Nanobody against a Psychroflexus cytosolic protein: what the interface rewards

The surface this nanobody covers is mostly helical. Greasy and charged side chains sit close together on it, flanked by a hydrophobic strand and by a greasy patch near the chain's start. The target is a cytosolic protein from Psychroflexus, possibly one domain of it. The structures are models, and whether each change raises, lowers or preserves binding is likewise computed, not measured. Real binding is unknown.

Target sequence: MGLIDKIFGKKETEESQNPSLWKKLTSTDQINVIKDLSKDKKIIIFKHSTRCGISGMVWRQFQSKVKDREDVLYFYVDILAHRDVSDALMHEFQVIHQSPQLIILDNELVVSHASHSAINAIDF
Starting binder sequence: QVQLVESGGGLVQAGGSLRLSCAASGRTNSIHAMGWFRQAPGKEREIVGAIILLVDLAYYADSVRGRVTISRDYAQNTVYLQMNSLKPEDTAVYYCAAKLYSGGRLGFREEDFDYWGQGTQVTVSS

The two are predicted to dock like this:
């Protein structure tokens, strides 16, 4: 049980009032925060190209499979709008950029990553 | 240097609602998280909830779960605590607190916060 869970108890019925499941990554400053959160939660990062039909199809399929889980946080990055975030993710986590791409963090480490259609074969 | 000023406290009937505000000034762009704490007479100060500003992620204590919401404006200068379905046991002085980014692990204990407001009284009558 992580520090955040210890302070706030378990939130089995509610996470936060009216947020979407997916939080946007729009600034490189957010990456250190995500690393810190990965000490308590599993972090899912989806890198998405909004101009690519294949990326959009993979994204829609993935969204239909994810569940609202208390032990998981979901982030996505629009790599066309935020290339700096995409580049920083590659440098910080040592995963060569591909699109679409899924990166899974646990305790500051990449525990899994997949690209293209392989994304929808990942269990977490 | 960060200054925090709470407002919006007062007397309210049980079952009612109240919205507290915390206005931040000074070096506000360094604030990593903001928290709301409360202290009832004769009790230790306890967390109500906190928000991690960079990822817009809020957490709430079990005692207030489902009854409170933390939000902020776009300027990131003011954070709100909306409290609904108030009970007499919610009577306390409510404090706003701010945590600056230090590169360390995120913590929401009282000692993890760097700056504190002077508090605003909330009294819930039966």
């Amino acid at each position: 049980m992580g520090l955040i869970d210890k302070i706030f108890g378990k939130k089995e019925t509610e996470e936060s009032q009216n947020p979407s499941l997916w939080k946007k990554l729009t600034s490189t400053d957010q990456i250190n925060v995500i690393k810190d959160l990965s000490k308590d939660k599993k972090i899912i990062i989806f890198k998405h190209s909004t101009r690519c039909g294949i990326s959009g199809m993979v994204w829609r399929q993935f969204q239909s499979k994810v569940k609202d889980r208390e032990d998981v946080l979901y982030f996505y990055v629009d790599i066309l709008a935020h290339r700096d975030v995409s580049d920083a993710l590659m440098h910080e986590f040592q995963v060569i950029h591909q699109s679409p791409q899924l990166i899974i963090l646990d305790n500051e480490l990449v525990v899994s990553h997949a690209s293209h259609s392989a994304i929808n074969a990942i269990d977490f | 240097q960060v200054q925090l000023v709470e407002s919006g406290g007062g007397l309210v009937q049980a079952g009612g609602s109240l919205r507290l505000s915390c206005a931040a000034s000074g070096r506000t762009n360094s604030i990593h998280a903001m928290g709301w704490f409360r202290q009832a007479p004769g009790k230790e100060r306890e967390i109500v909830g906190a928000i991690i500003l960079l990822v817009d992620l809020a957490y709430y204590a079990d005692s207030v779960r489902g009854r409170v919401t933390i939000s902020r404006d776009y300027a990131q200068n003011t954070v709100y605590l909306q409290m609904n379905s108030l009970k007499p046991e919610d009577t306390a002085v409510y404090y706003c607190a701010a945590k600056l980014y230090s590169g360390g692990r995120l913590g929401f204990r009282e000692e993890d916060f760097d700056y504190w407001g002077q508090g605003t009284q909330v009294t819930v009558s039966s």

Numbering runs sequentially along each chain, not by an antibody scheme. In the starting model, binder CDR2 does much of the greasy work: L54 packs against target D29 and V33, V55 against V33 and F75, and L57 against L37 and L73. In CDR3, R105 pairs with target D40, L106 rests on D36 and L37, and F108 meets I4, I7 and F8. H32 in CDR1 touches V33. Each mutant below is compared with the parent sequence, meaning the best design so far.

1. G107→I with R109→M, both in CDR3, when placed in the parent sequence, is predicted to leave binding to the target where it was. G107 only grazes target L3 and R109 only grazes I7; the new side chains hold no steady contact. R105 also loses its packing on K39. Little was at stake at either position, which probably explains the flat result. The parent sequence stays.

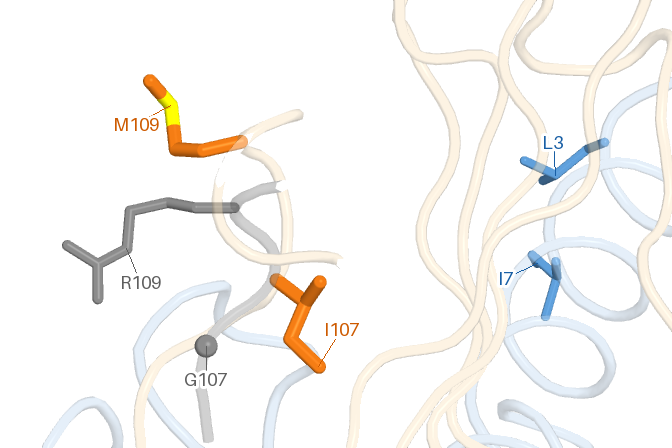
Close-up of R109→M and G107→I, with the old side chains gray, the new ones orange, and target residues L3 and I7 blue. Each close-up shows one of several predicted models, with close polar atoms joined by dashes; the description keeps to bonds found in a majority of the models.

2. In terms of predicted binding, R105→F with F108→Q, again in CDR3, is neither a gain nor a loss relative to the parent sequence. R105 gives up its salt bridge with target D40, and F105 merely brushes D36. Q108 abandons the greasy patch of I4, I7 and F8. As the pose shifts, binder D56 gains a salt bridge with K23 and L54 packs on Q30, which may offset the losses. Neither substitution is kept.

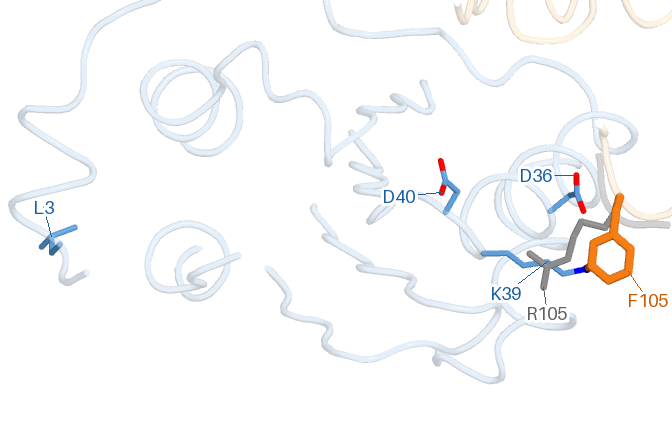
Close-up of R105→F, with target residues L3, D36, K39 and D40.

3. Consider G103→R, in CDR3. Relative to the parent sequence, the affinity of this binder for the target is predicted to be raised. G103 has no steady contact; R103 packs on target N32, K35 and D36 and forms salt bridges with D36 and E108. The neighboring G104 gains a backbone H-bond to D36. There are costs: R103 lies near the like-charged K35 and K39, and R105 loses its bridge to D40. Pairing a positive side chain with two acids likely outweighs them. R103 is carried forward.

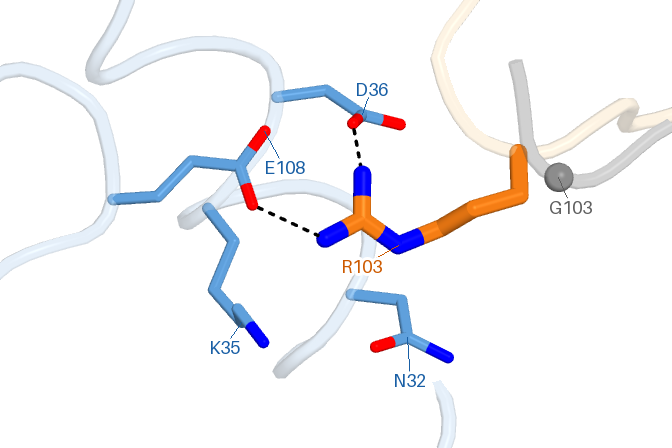
Close-up of G103→R, with target residues N32, K35, D36 and E108.

4. Record for L54→S, in CDR2. Predicted outcome: loss of affinity. L54 packs on target D29 and V33, while its backbone H-bonds to Q30. With S54 the model offers no placement reliable enough to read contacts from. Serine is smaller and polar, so it probably cannot replace leucine's greasy contact with V33. L54 stays.

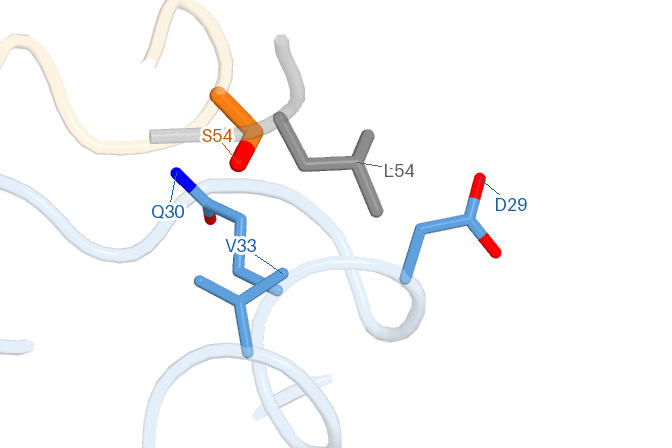
Close-up of L54→S, with target residues D29, Q30 and V33.

5. The interaction made by the H32→T, G104→N mutant is predicted to lose much of its strength against the parent sequence. H32, in CDR1, packs on target V33; G104, in CDR3, H-bonds to D36 through its backbone. No trustworthy pose shows what T32 and N104 do instead, and the pair cannot be separated, so the blame stays shared. Both are dropped.

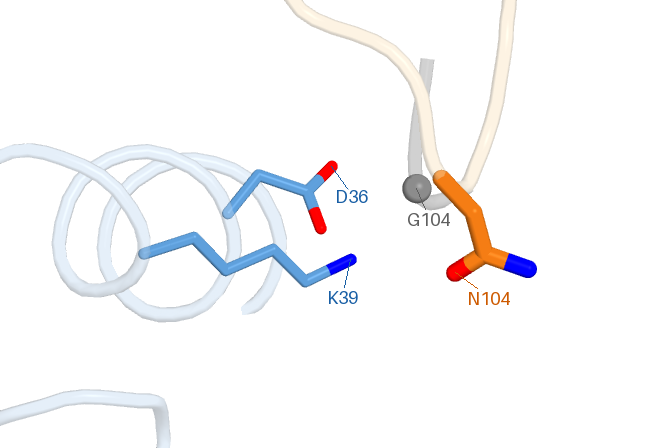
Close-up of G104→N, with target residues D36 and K39.

6. Y101→W, in CDR3, when placed in the parent sequence, is predicted to shift binding to the target unfavorably. Y101 packs on target N32 and V33 and H-bonds to D36. W101 packs on D29, Q30 and V33 without that H-bond, and R103 loses its packing on N32 and D36. The bulkier tryptophan may be crowding the loop. Y101 stays.

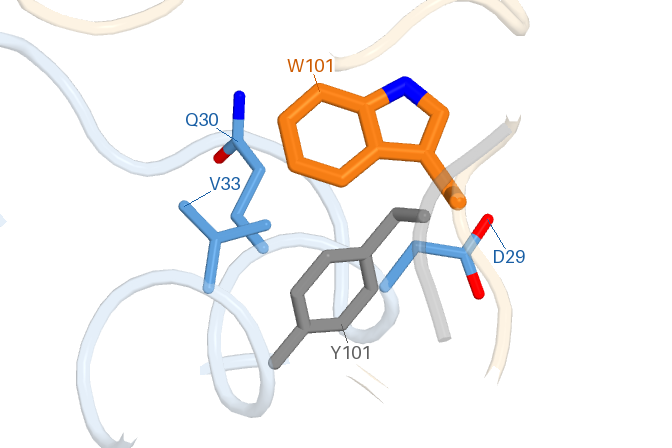
Close-up of Y101→W, the parent laid onto the mutant's pose, with target residues D29, Q30 and V33.

7. In terms of predicted binding, R103→G with L106→I, both in CDR3, is a step backward from the parent sequence. Glycine has no side chain to reach target D36 and E108, so the salt bridges of R103 cannot form. L106 packs on D36 and L37, but the mutant's pose is too uncertain to show whether I106 does the same. Losing the arginine's charge is the likelier cause, though the two changes come together. R103 and L106 remain.

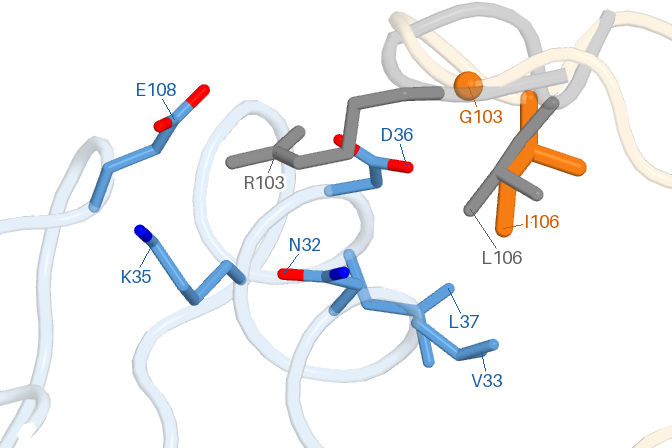
Close-up of R103→G and L106→I, the mutant laid onto the parent's pose, with target residues N32, V33, K35, D36, L37 and E108.

8. Consider L57→Q, in CDR2. Relative to the parent sequence, the affinity of this binder for the target is predicted to be lowered. L57 packs on target L37 and L73; Q57 only skims K41 and L73, in a different pose. A polar amide is probably a poor partner for two leucines. L57 stays.

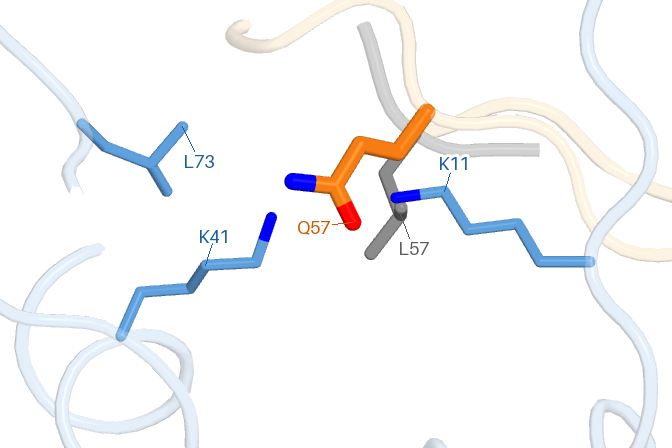
Close-up of L57→Q, the parent laid onto the mutant's pose, with target residues K11, K41 and L73.

9. Record for Y101→H, in CDR3. Predicted outcome: loss of affinity. The tyrosine it replaces packs on target N32 and V33 and H-bonds to D36. The mutant's pose is too doubtful to show what H101 does, so the contacts leave the drop unexplained. Y101 stays.

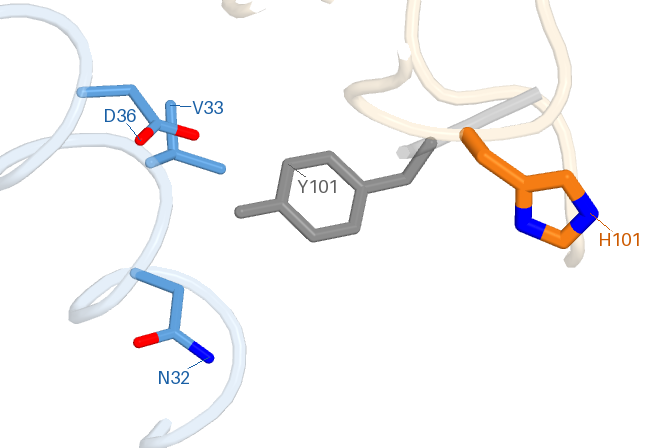
Close-up of Y101→H, the mutant laid onto the parent's pose, with target residues N32, V33 and D36.

10. The interaction made by the A33→I, Y101→D mutant is predicted to gain strength over the parent sequence. A33, in CDR1, has no steady contact, and neither does I33. In CDR3, D101 gives up everything Y101 held on target N32, V33 and D36. Elsewhere, I47 packs on F8, Y59 on I4, and L57 trades L37 for K23, while R103 leaves N32 and moves away from K35. These small rearrangements do not clearly explain the gain, and neither substitution can be credited alone. I33 and D101 are carried forward.

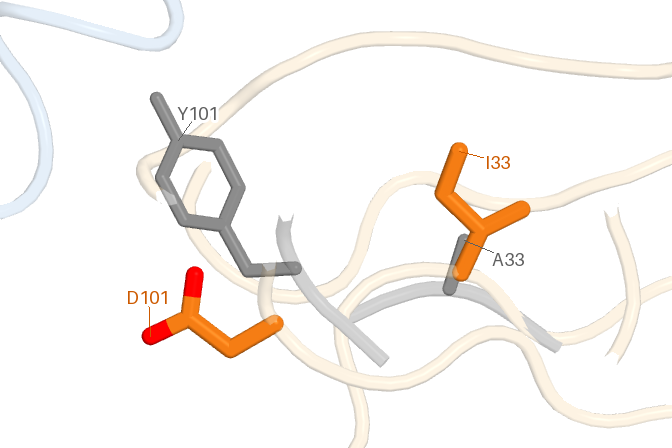
Close-up of Y101→D and A33→I, the parent laid onto the mutant's pose, with no target residue close enough to be drawn.

11. D101→Y with L106→I, both in CDR3, when placed in the parent sequence, is predicted to shift binding to the target favorably, and by a large margin. Y101 returns but only grazes target N32 and V33. I106 still packs on D36 and L37, though position 106 loses its backbone H-bond to D36. R103 regains N32, now with an H-bond, while I47 and Y59 let go of the patch near the chain's start. The better-seated arginine may contribute, but the two changes are not separated. Y101 and I106 are carried forward, alongside I33 and R103.

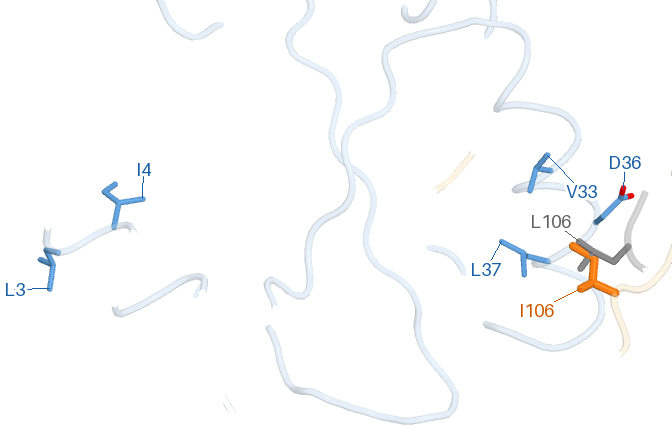
Close-up of L106→I, with target residues L3, I4, V33, D36 and L37.

12. In terms of predicted binding, L54→I in CDR2 with G104→Y in CDR3 is a large step backward from the parent sequence. I54 packs on target Q30 and F75 instead of D29 and V33. Y104 packs on N32 and V33, but the backbone H-bond from position 104 to D36 is gone, and the whole pose differs. A bulky ring where glycine had no side chain may force that change, though the isoleucine could share the blame. Both are dropped.

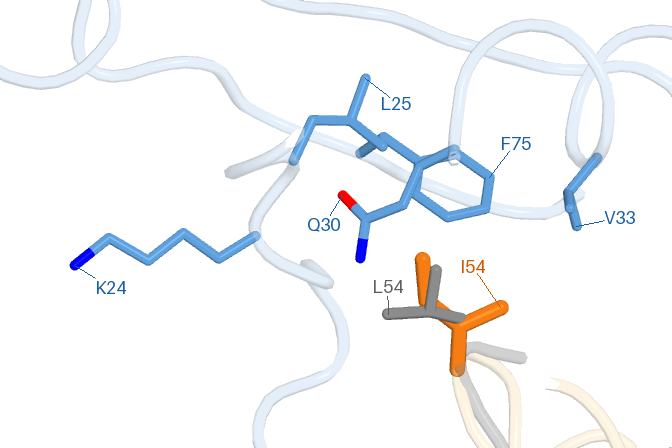
Close-up of L54→I, the parent laid onto the mutant's pose, with target residues K24, L25, Q30, V33 and F75.

13. Consider R103→G with I106→L, both in CDR3. Relative to the parent sequence, the affinity of this binder for the target is predicted to be greatly lowered. L106 packs on target D36 and L37 just as I106 does. G103 touches nothing steadily, and the salt bridges to D36 and E108 vanish. G104 loses its backbone H-bond to D36, and R105 its H-bond to the backbone of K39. The missing charge at 103 is the likelier cause, not a proven one. R103 and I106 stay.

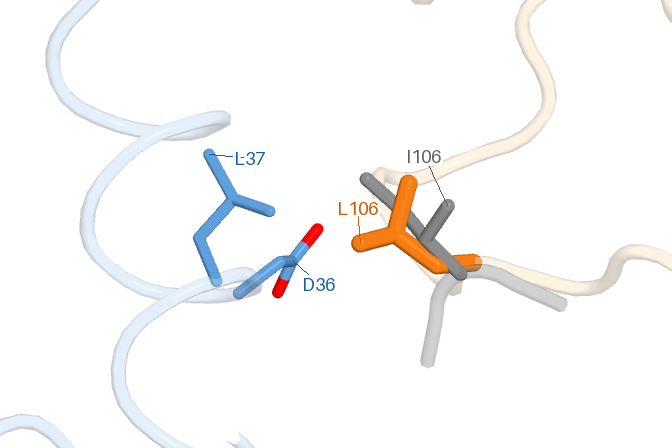
Close-up of I106→L, the parent laid onto the mutant's pose, with target residues D36 and L37.

14. Record for R103→Y, in CDR3. Predicted outcome: large loss of affinity. Y103 keeps an H-bond to target E108 but loses the salt bridges to D36 and E108 and the contacts with N32. Y101 gains an H-bond to D36, while G104 loses its own. Tyrosine carries no positive charge, which probably matters beside two acids. R103 stays.

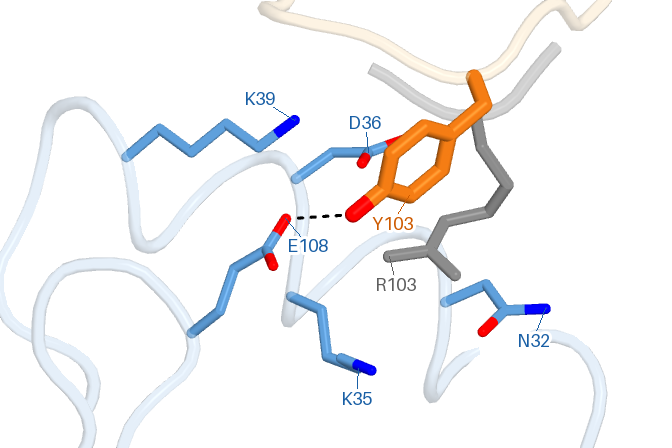
Close-up of R103→Y, with target residues N32, K35, D36, K39 and E108.

15. The interaction made by the Y59→R, G104→S mutant is predicted to lose much of its strength against the parent sequence. Y59, in CDR2, only brushes target L37, K41 and L73, whereas G104, in CDR3, holds its backbone H-bond to D36. The model settles on no dependable pose, so the contacts cannot divide the loss between them. Both are dropped.

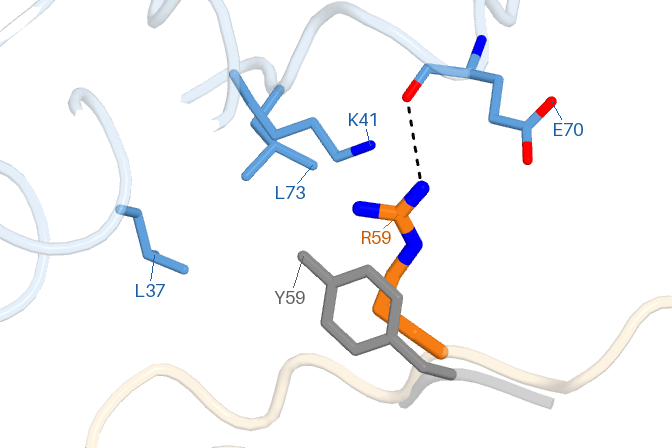
Close-up of Y59→R, with target residues L37, K41, E70 and L73.

16. G104→R, in CDR3, when placed in the parent sequence, is predicted to shift binding to the target strongly in the wrong direction. R104 finds no steady contact, and the backbone H-bond to target D36 passes to I106. R103 loses N32, and L57 loses K23. A long, charged side chain probably does not fit where glycine sits. G104 stays.

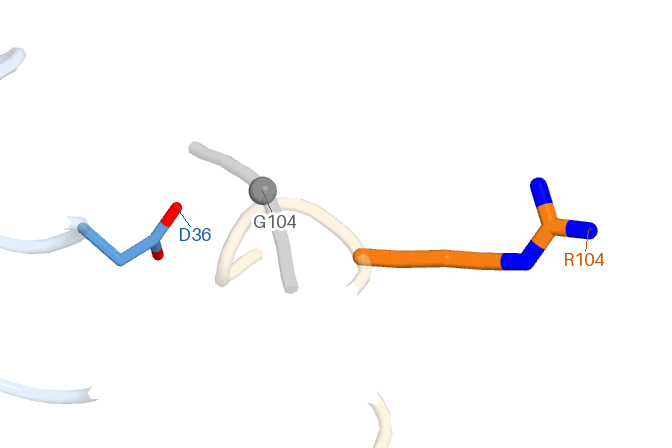
Close-up of G104→R, with target residue D36.

The best design is therefore the mutant from trial 11. It differs from the start by A33→I, G103→R and L106→I, and is predicted to bind far better.

Final binder sequence: QVQLVESGGGLVQAGGSLRLSCAASGRTNSIHIMGWFRQAPGKEREIVGAIILLVDLAYYADSVRGRVTISRDYAQNTVYLQMNSLKPEDTAVYYCAAKLYSRGRIGFREEDFDYWGQGTQVTVSS

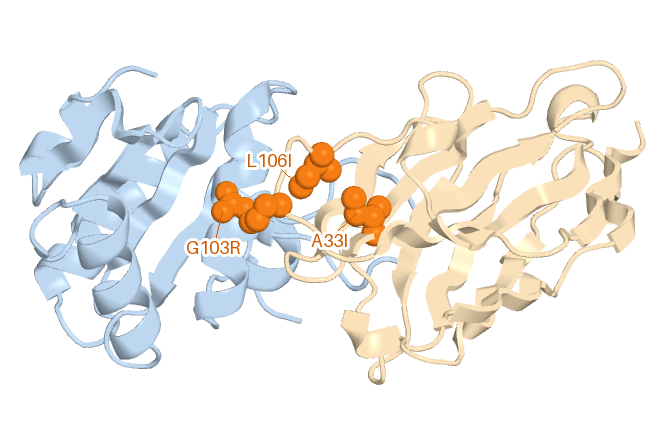
The whole final complex, target pale blue and binder pale orange, with the side chains that differ from the start as orange spheres.

What this target wants from a binder, as far as the predictions go, is a positive charge beside its acids and greasy side chains beside its hydrophobic spots. The clearest case is binder position 103: arginine, placed between target D36 and E108, helps on its own, and tyrosine in its place hurts badly. Position 104 favors glycine. Arginine there fails alone, and asparagine, tyrosine and serine each fail in company with another change.

In CDR2, the predictions favor leucine at 54, against V33, and at 57, near L73; a polar replacement at either costs affinity. Isoleucine at 54 is tried only alongside a change at 104, so it remains unjudged. Position 106 needs a greasy side chain over D36 and L37, but whether isoleucine truly beats leucine is unresolved.

Other positions call for caution. At 101, tryptophan and histidine each lose out to tyrosine, yet aspartate appears in a gain shared with I33, so no simple rule holds. I33 itself touches nothing steadily. R105 ends up bridging D40, but it is replaced only once, with F108, before R103 is present, and without effect. The roles of H32 and Y59 are never isolated. The advice the predictions favor is to keep R103 and G104, keep CDR2 greasy at 54 and 57, and avoid adding bulk or charge at 104.